# Design review: an antibody Fv against a Nocardia phosphopantetheine-binding protein

The target was a phosphopantetheine-binding protein from unclassified Nocardia.

Target sequence: MTATTTKVASYITSSFARDLVGTELPGDADLHAMGIVNSLGLVRLVSWVGQEFDIPVAELDFTPDQFHTVDRIVEFIRIHTDRRP

Starting Fv, with the heavy chain (HC) and light chain (LC) each numbered sequentially: VH: DVQLQESGPSLVKPSQTLSLTCSVTGDSVLSSMYSWIRKFPGNRLEYMGYVYGKSFPEYNPSLKSRISITRDTSKNQYYLDLNSVTTEDTATYYCANDFTGYWGQGTLVTVSA VL: DIVLTQSPATLSVTPGNSVSLSCRASQSVDDDLHWYQQKSHESPRLLIKAASTRESGIPSRFSGSGSGTDFTLSINSVETEDFGMYFCQQLYTSPVTFGGGTKLEIK

Co-folded model of the target and the binder:
């Protein structure tokens, strides 16, 4: 598990699923289907990713499903931080 | 630091479109969840809707067919358009940053013939 | 829609006494419940975010507690500047909703 994966998973459990704090959240668990992240929660999660990883998320086009799992969020982060000047 | 200022007409006739502007200083209009909220006579607050970046506008279902919230990043402003107003739309209108909890000073809009 | 019911509607208090204001949600909002103060002719001012986190610059006599459906704003030793309206807001799910407010007035 990468440092990025750990950071994202910890934010999600502490912010949206405090009953899961201290348990490993599988990277392929669908956060929307599990009811962990709703529509306002998704806005907060996207905003946090933008701030924490210095990604201009408000300027990007993306789909909600890119943030439905920890694995997809980490891939989003990798793509947009590997392209920074 | 962050400041919001509402502007627009104080009097609108029934059936017209109410159009308001929020000017944002000290922060980018793209960087947060920016909303319109109104306060009716009698102190009832109604959250009208918000924009966040390119991917997230959302409107209160009670206003869904009449409301539009748009932004102009070059002017660092965002806008409320409320179509087909009636006297029931008379309220003080606020713009707000939902992440920080900062609101503008509000502008009273009266809908009257 | 999540209905936030604030009680009492009006609360009369002598300065120096302490009060508690209630906000009850029709379903759980976890801790995504926020308290605002609005004085006459002013815009609302955020006091407490996330049920219990006091905003910077808010006096320590204000405190918030609760989670899920039952929330309380406490004001210890009310001062004359505290009179006005108090609103709760849930930002847990759309549409965002507010309580009907509690008016805090001098006894």
């Amino acid at each position: 598990m990468t440092a990025t994966t750990t950071k994202v998973a910890s934010y999600i459990t502490s912010s949206f699923a405090r009953d899961l704090v201290g348990t490993e959240l599988p990277g392929d668990a669908d956060l929307h289907a599990m009811g962990i992240v709703n529509s306002l929660g998704l806005v907060r999660l996207v905003s946090w990713v933008g701030q924490e990883f210095d990604i201009p998320v408000a300027e990007l086009d993306f789909t909600p499903d890119q943030f439905h799992t920890v694995d997809r969020i980490v891939e989003f982060i990798r793509i947009h931080t590997d392209r920074r000047p | 630091d962050v400041q919001l200022q509402e502007s627009g007409p104080s009097l609108v006739k029934p059936s017209q479109t109410l159009s308001l502007t929020c000017s944002v200083t000290g922060d980018s209009v793209l960087s947060s969840m920016y909303s319109w909220i109104r306060k009716f006579p009698g102190n009832r607050l109604e959250y009208m809707g918000y924009v966040y970046g390119k991917s997230f506008p959302e409107y209160n279902p009670s206003l869904k067919s009449r409301i539009s919230i748009t932004r102009d990043t070059s002017k660092n402003q965002y806008y409320l358009d409320l179509n087909s107003v009636t006297t029931e739309d008379t309220a003080t209108y606020y713009c707000a940053n939902d992440f920080t909890g900062y609101w503008g000073q509000g502008t009273l809009v009266t809908v009257s013939a | 829609d999540i209905v936030l019911t604030q009680s009492p509607a009006t609360l009369s208090v002598t300065p120096g006494n302490s009060v508690s204001l209630s906000c009850r949600a029709s379903q759980s909002v976890d801790d995504d419940l926020h308290w605002y103060q609005q004085k006459s002719h002013e815009s609302p001012r955020l006091l407490i975010k996330a049920a219990s986190t006091r905003e910077s610059g808010i006096p320590s006599r204000f405190s918030g507690s609760g989670s899920g459906t039952d929330f309380t704003l406490s004001i210890n030793s009310v001062e004359t500047e505290d009179f006005g309206m108090y609103f709760c807001q849930q930002l847990y799910t759309s549409p965002v909703t507010f309580g009907g407010g509690t008016k805090l007035e001098i006894k």

All structures and changes in binding described here were predicted by computation, and none was measured.

## Trial 1. HC Leu30

Mutating HC leucine 30 to isoleucine was predicted to be neutral. In CDR-H1, both side chains rested against target Glu59, which suggested that this contact tolerated a shift in branching. The starting design remained the baseline.

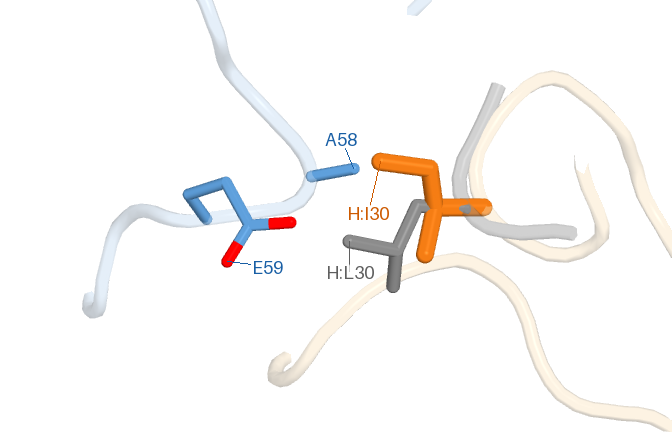
HC leucine 30 to isoleucine beside target Ala58 and Glu59, with the old side chain gray, the new one orange and the target residues blue. Here and below, any dashes link polar atoms that lie close in one sampled model; some don't hold up in repeat predictions, and the text doesn't count them.

## Trial 2. HC Tyr52

HC tyrosine 52 to isoleucine was predicted to be strongly deleterious. The CDR-H2 tyrosine had lain against target Val43 and Ser47, whereas the mutant could not be placed reliably on the target. A shorter, branched side chain probably could not cover this helical surface as a flat ring did. Tyrosine was kept.

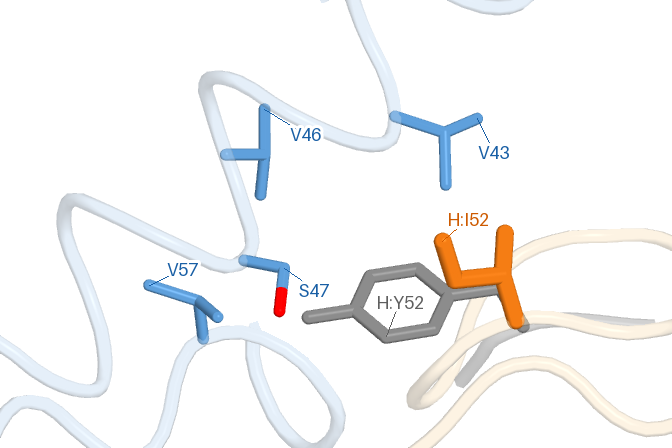
HC tyrosine 52 to isoleucine, overlaid on the baseline pose, with target Val43, Val46, Ser47 and Val57.

## Trial 3. HC Phe56 and Phe99

Together, HC phenylalanine 56 to tyrosine and HC phenylalanine 99 to isoleucine were predicted to be strongly deleterious. HC Phe56 in CDR-H2 had occupied a hydrophobic patch of target Leu42, Val43, Val46 and Phe62, while HC Phe99 in CDR-H3 touched target Ser47. The mutant had no dependable binding pose and was dropped. Burying a hydroxyl or losing the CDR-H3 ring could each have been costly, but the trial did not separate them.

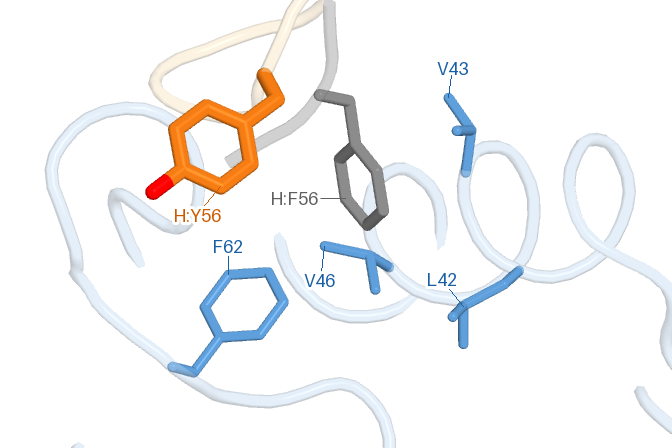
HC phenylalanine 56 to tyrosine, overlaid on the baseline pose, with target Leu42, Val43, Val46 and Phe62.

## Trial 4. HC Phe56 and Phe99

Combining HC phenylalanine 56 to tryptophan with HC phenylalanine 99 to arginine was predicted to be deleterious. The modelled complex was too uncertain to show what replaced the phenylalanine contacts. Tryptophan may have crowded the hydrophobic patch, or arginine may have brought an unpaired charge near target Ser47. Neither could be blamed alone, and the baseline stood.

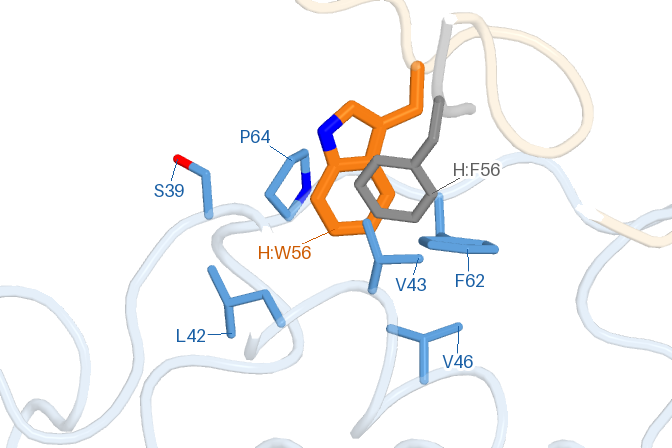
HC phenylalanine 56 to tryptophan among target Ser39, Leu42, Val43, Val46, Phe62 and Pro64.

## Trial 5. HC Gly53

The prediction for HC glycine 53 to asparagine was deleterious. This CDR-H2 glycine had only grazed target Ala58; asparagine packed against it and hydrogen-bonded to the backbone of target Val57. HC Arg71 also gained a hydrogen bond to the target Ala58 backbone, and HC Phe56 and Phe99 reached target Pro64 and Arg44, respectively.

However, neighbouring HC Lys54 lost its hydrogen bonds to the backbones of target Ala58 and Glu59, along with its packing against Glu59. Glycine may have allowed a loop shape worth more than the added contacts, and it was retained.

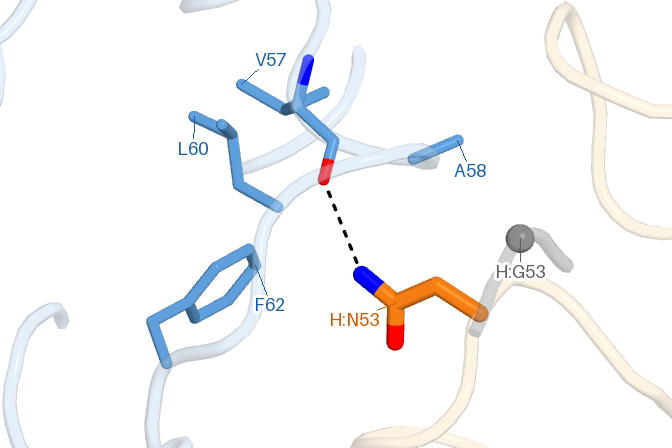
HC glycine 53 to asparagine near target Val57, Ala58, Leu60 and Phe62.

## Trial 6. HC Tyr50 and Glu58

HC tyrosine 50 to arginine, paired with HC glutamate 58 to phenylalanine, was predicted to be strongly deleterious. In CDR-H2, the tyrosine had covered target Leu40 and Val43, and the glutamate had brushed target Ser39. No reliable pose emerged, and the pair was discarded. Placing a charge against nonpolar side chains was a plausible cause, although the new phenylalanine could also have contributed.

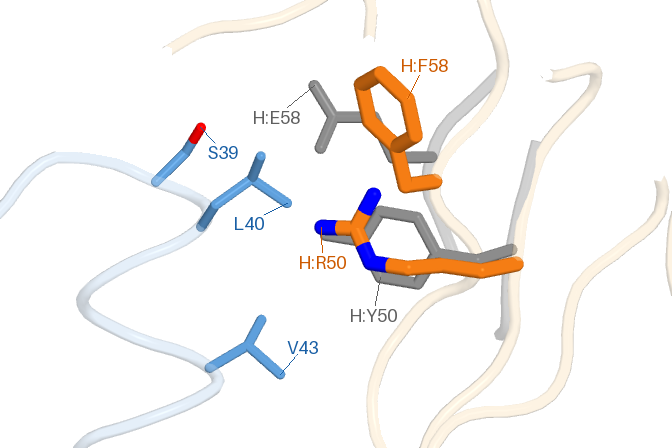
HC tyrosine 50 to arginine and glutamate 58 to phenylalanine, overlaid on the baseline pose, with target Ser39, Leu40 and Val43.

## Trial 7. HC Tyr52

Changing HC tyrosine 52 to glutamate was predicted to be strongly deleterious. Without the ring that had met target Val43 and Ser47, the Fv's placement became uncertain. A carboxylate is costly to bury, but nonpolar isoleucine had also fared badly, so loss of the ring was the likelier shared cause. The baseline was unchanged.

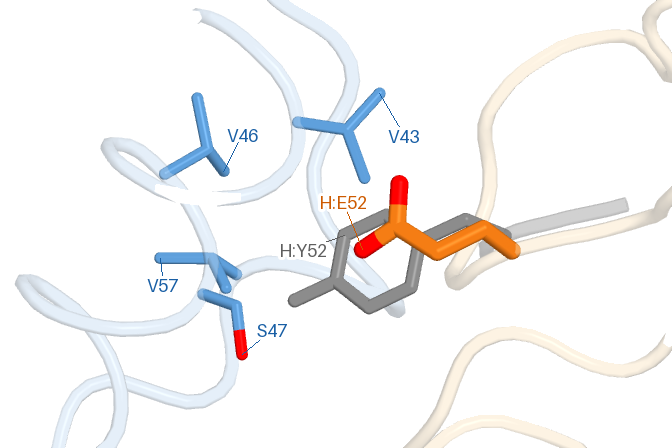
HC tyrosine 52 to glutamate, overlaid on the baseline pose, with target Val43, Val46, Ser47 and Val57.

## Trial 8. HC Ser55

HC serine 55 to methionine was predicted to be beneficial. The CDR-H2 serine had touched target Phe62, and methionine extended that contact to target Leu42, probably because its flexible, nonpolar side chain could span both.

Elsewhere, HC Phe99 gained target Val43, HC Phe56 lost target Val43 and Val46, and HC Lys54 lost its backbone hydrogen bond with target Ala58. The mutant became the baseline.

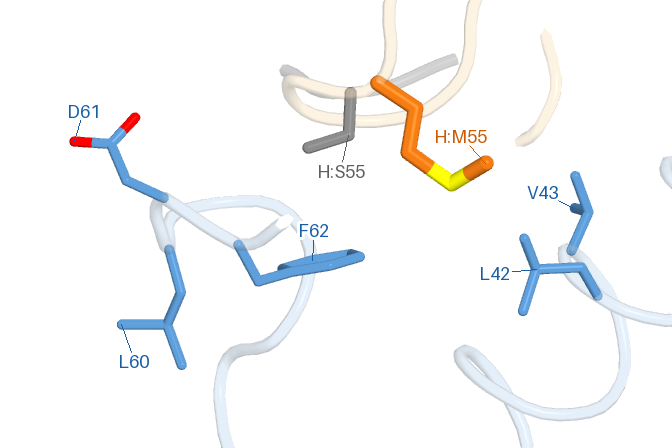
HC serine 55 to methionine with target Leu42, Val43, Leu60, Asp61 and Phe62.

## Trial 9. HC Phe56

Mutating HC phenylalanine 56 to leucine was predicted to be beneficial. Neither side chain held a consistent target contact in this comparison, so direct contacts did not explain the result. HC Leu30 gained packing against target Ala58, and LC Ser94 a hydrogen bond to target Ser39, perhaps reflecting a small reseating of the Fv. Leucine joined HC Met55 in the baseline.

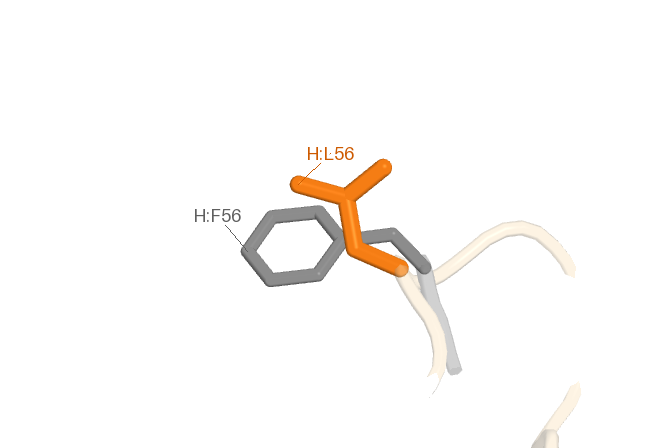
HC phenylalanine 56 to leucine, with no target residue near enough to draw.

## Trial 10. HC Tyr52 and LC Leu91

The combination of HC tyrosine 52 to phenylalanine and LC leucine 91 to threonine was predicted to be neutral. In this baseline, the tyrosine packed against target Val43, Val46 and Ser47 and hydrogen-bonded to the Ser47 backbone; phenylalanine kept only the packing. LC position 91, in CDR-L3, skimmed target Leu40 with either residue.

LC Val96 gained contact with target Leu40, while HC Leu30 lost target Ala58 and LC Asp30 lost a salt bridge to target Arg18. The ring at HC 52 appeared to matter more than its hydroxyl, though compensation between the mutations remained possible. Neither was kept.

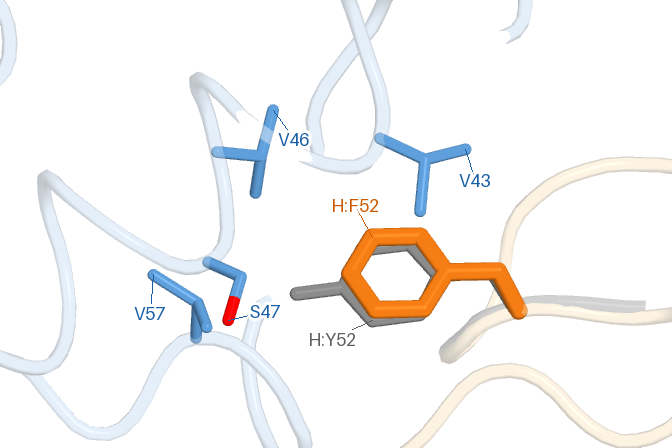
HC tyrosine 52 to phenylalanine with target Val43, Val46, Ser47 and Val57.

## Trial 11. LC Ser52

LC serine 52 to threonine was predicted to be neutral. This CDR-L2 position had no lasting contact with the target before or after, so the added methyl group presumably had little to act on. Serine stayed.

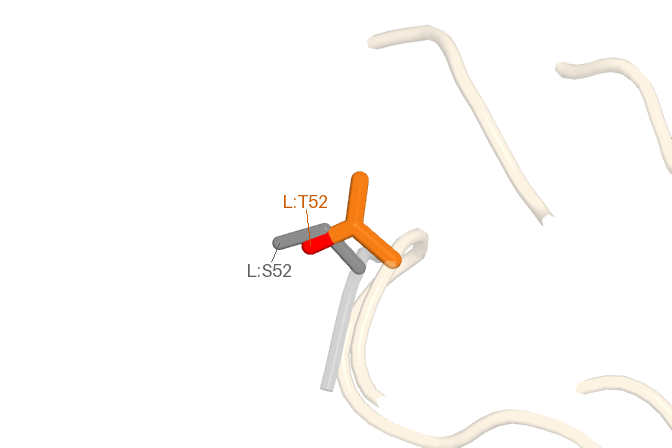
LC serine 52 to threonine, with no target residue within drawing range.

## Trial 12. HC Tyr50

For HC tyrosine 50 to leucine, the predicted effect was strongly deleterious. The tyrosine's packing against target Leu40 and Val43 gave way to a poorly defined complex. Because leucine is itself nonpolar, this single mutation suggested that hydrophobicity was not enough, and that tyrosine's reach, flat shape or hydroxyl mattered. It was not carried forward.

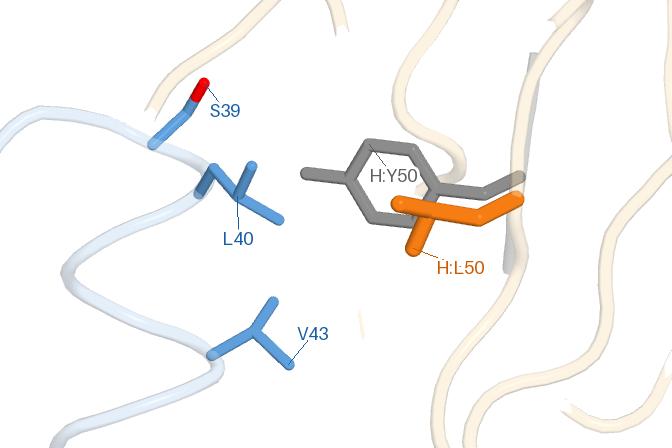
HC tyrosine 50 to leucine beside target Ser39, Leu40 and Val43.

## Trial 13. HC Ser31

Changing HC serine 31 to leucine was predicted to be deleterious. The CDR-H1 serine had made glancing contact with target Ala58, and leucine merely grazed Ala58 and Glu59. HC Met55 gained target Val43, but HC Leu30 lost target Ala58 and LC Ser94 lost its hydrogen bond to target Ser39. The added bulk seemed to disturb the fit without packing well itself, and the baseline stood.

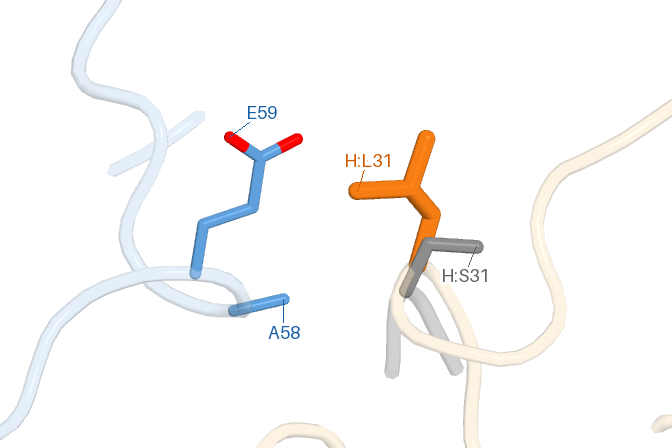
HC serine 31 to leucine near target Ala58 and Glu59.

## Trial 14. HC Met55

HC methionine 55 to histidine was predicted to be strongly deleterious. Methionine had bridged target Leu42 and Phe62, whereas the mutant gave no trustworthy pose. A rigid, polar ring probably fitted poorly where both a small serine and a flexible methionine had been accommodated. Methionine was retained.

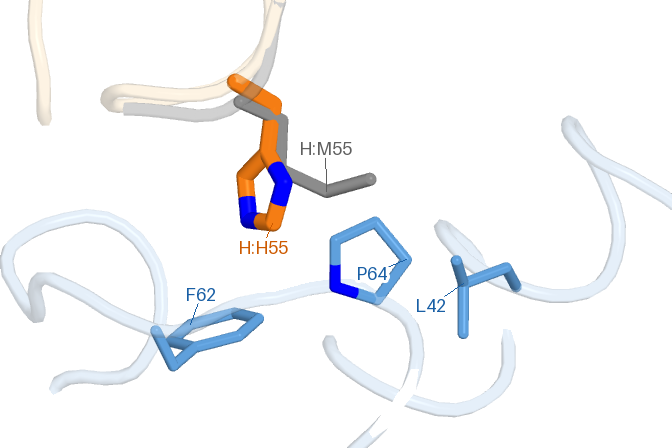
HC methionine 55 to histidine with target Leu42, Phe62 and Pro64.

## Trial 15. LC Asp30

Mutating LC aspartate 30 to glycine was predicted to be neutral. It removed a CDR-L1 salt bridge to target Arg18 and put no stable contact in its place. The ion pair may have contributed little, as is common when water competes for both charges. The baseline kept aspartate.

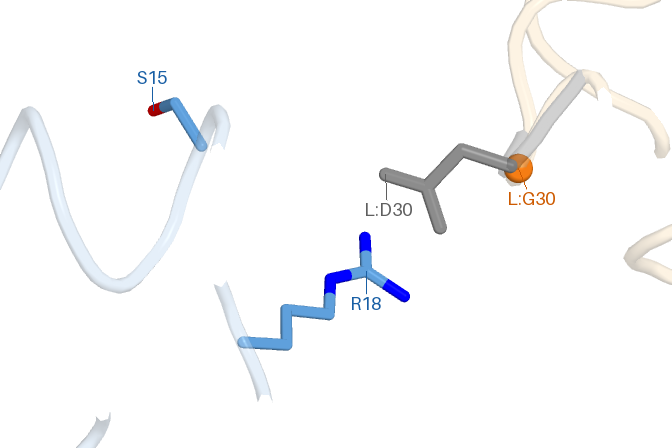
LC aspartate 30 to glycine near target Ser15 and Arg18.

## Trial 16. HC Pro57 and LC Ser94

Together, HC proline 57 to glycine and LC serine 94 to alanine were predicted to be beneficial. In CDR-L3, alanine exchanged serine's hydrogen bond to target Ser39 for packing against target Leu40. HC position 57, in CDR-H2, made no persistent contact with either residue in place.

HC Lys54 regained its backbone hydrogen bond with target Ala58, HC Leu30 picked up target Glu59, and HC Met55 traded target Leu42 for Asp61. Glycine may have relaxed the loop, and alanine may have suited its nonpolar neighbour, but neither was tested alone. Both entered the baseline.

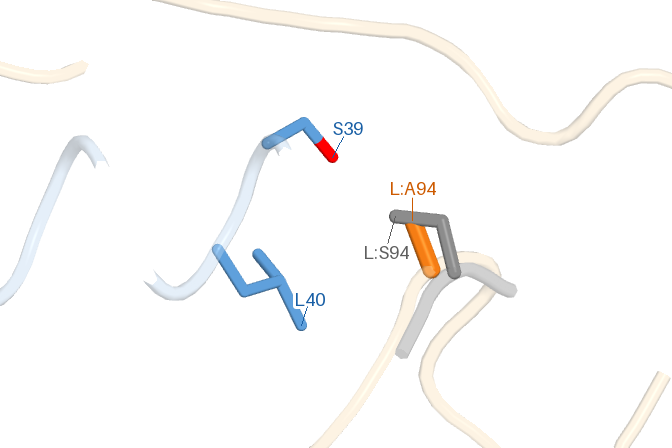
LC serine 94 to alanine beside target Ser39 and Leu40.

## Trial 17. HC Met55

Returning HC methionine 55 to serine was predicted to be neutral. Methionine had lain against target Asp61 and Phe62; serine kept the Phe62 contact and hydrogen-bonded to the backbones of target Leu60 and Phe62. Methionine's earlier advantage therefore seemed to depend on its surroundings, perhaps on the target Leu42 contact it had since lost. The baseline was left as it was.

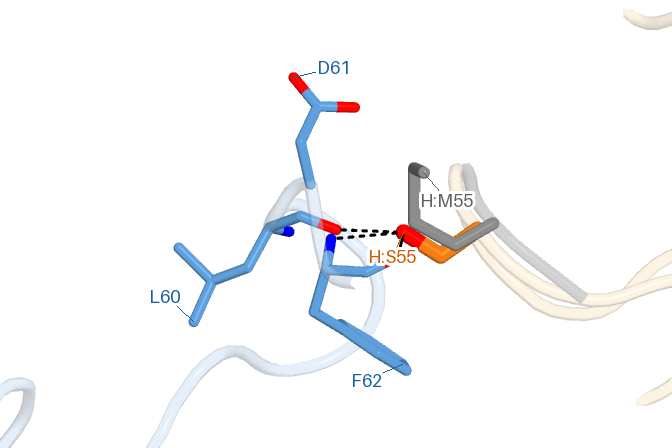
HC methionine 55 to serine with target Leu60, Asp61 and Phe62.

## Final design

The best design was the baseline from trial 16. It carried HC serine 55 to methionine, HC phenylalanine 56 to leucine, HC proline 57 to glycine and LC serine 94 to alanine. Relative to the start, the set was predicted to be strongly beneficial, and the interface was modelled with confidence.

Final sequence: VH: DVQLQESGPSLVKPSQTLSLTCSVTGDSVLSSMYSWIRKFPGNRLEYMGYVYGKMLGEYNPSLKSRISITRDTSKNQYYLDLNSVTTEDTATYYCANDFTGYWGQGTLVTVSA VL: DIVLTQSPATLSVTPGNSVSLSCRASQSVDDDLHWYQQKSHESPRLLIKAASTRESGIPSRFSGSGSGTDFTLSINSVETEDFGMYFCQQLYTAPVTFGGGTKLEIK

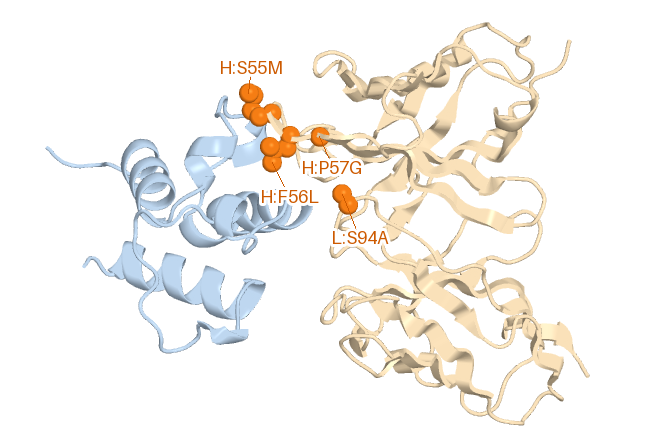
The whole final complex, with the target pale blue, the binder pale orange and side chains that differ from the start as orange spheres.

## What the predictions favored for this target

The predictions favored aromatic side chains against the target helix running through Leu40 to Ser47. HC Tyr50 covered target Leu40 and Val43, and HC Tyr52 covered Val43, Val46 and Ser47, with phenylalanine apparently acceptable at 52. HC Phe99 met target Val43 and Ser47, though it was never mutated alone.

Further along CDR-H2, they favored glycine at HC 53, methionine or serine at 55, and leucine at 56, which in the final complex did pack against target Leu42, Val43 and Phe62. HC Lys54 paired its backbone with target Ala58 and formed a salt bridge to Asp61. HC Gly57 and LC Ala94 were favored as a pair, with the alanine against target Leu40.

Polar contacts of untested importance completed the site: LC Asp32 with target Arg44, LC Tyr92 and Thr93 with target Asn38, and HC Glu58 with target Ser39. HC 30, LC 30 and LC 52 tolerated the mutations tried.

The predictions argued against removing the ring at HC 50 or 52, adding bulk at HC 31 or 53, and placing histidine at HC 55. Larger aromatics at HC 56 also fared poorly, but were tried only alongside loss of HC Phe99.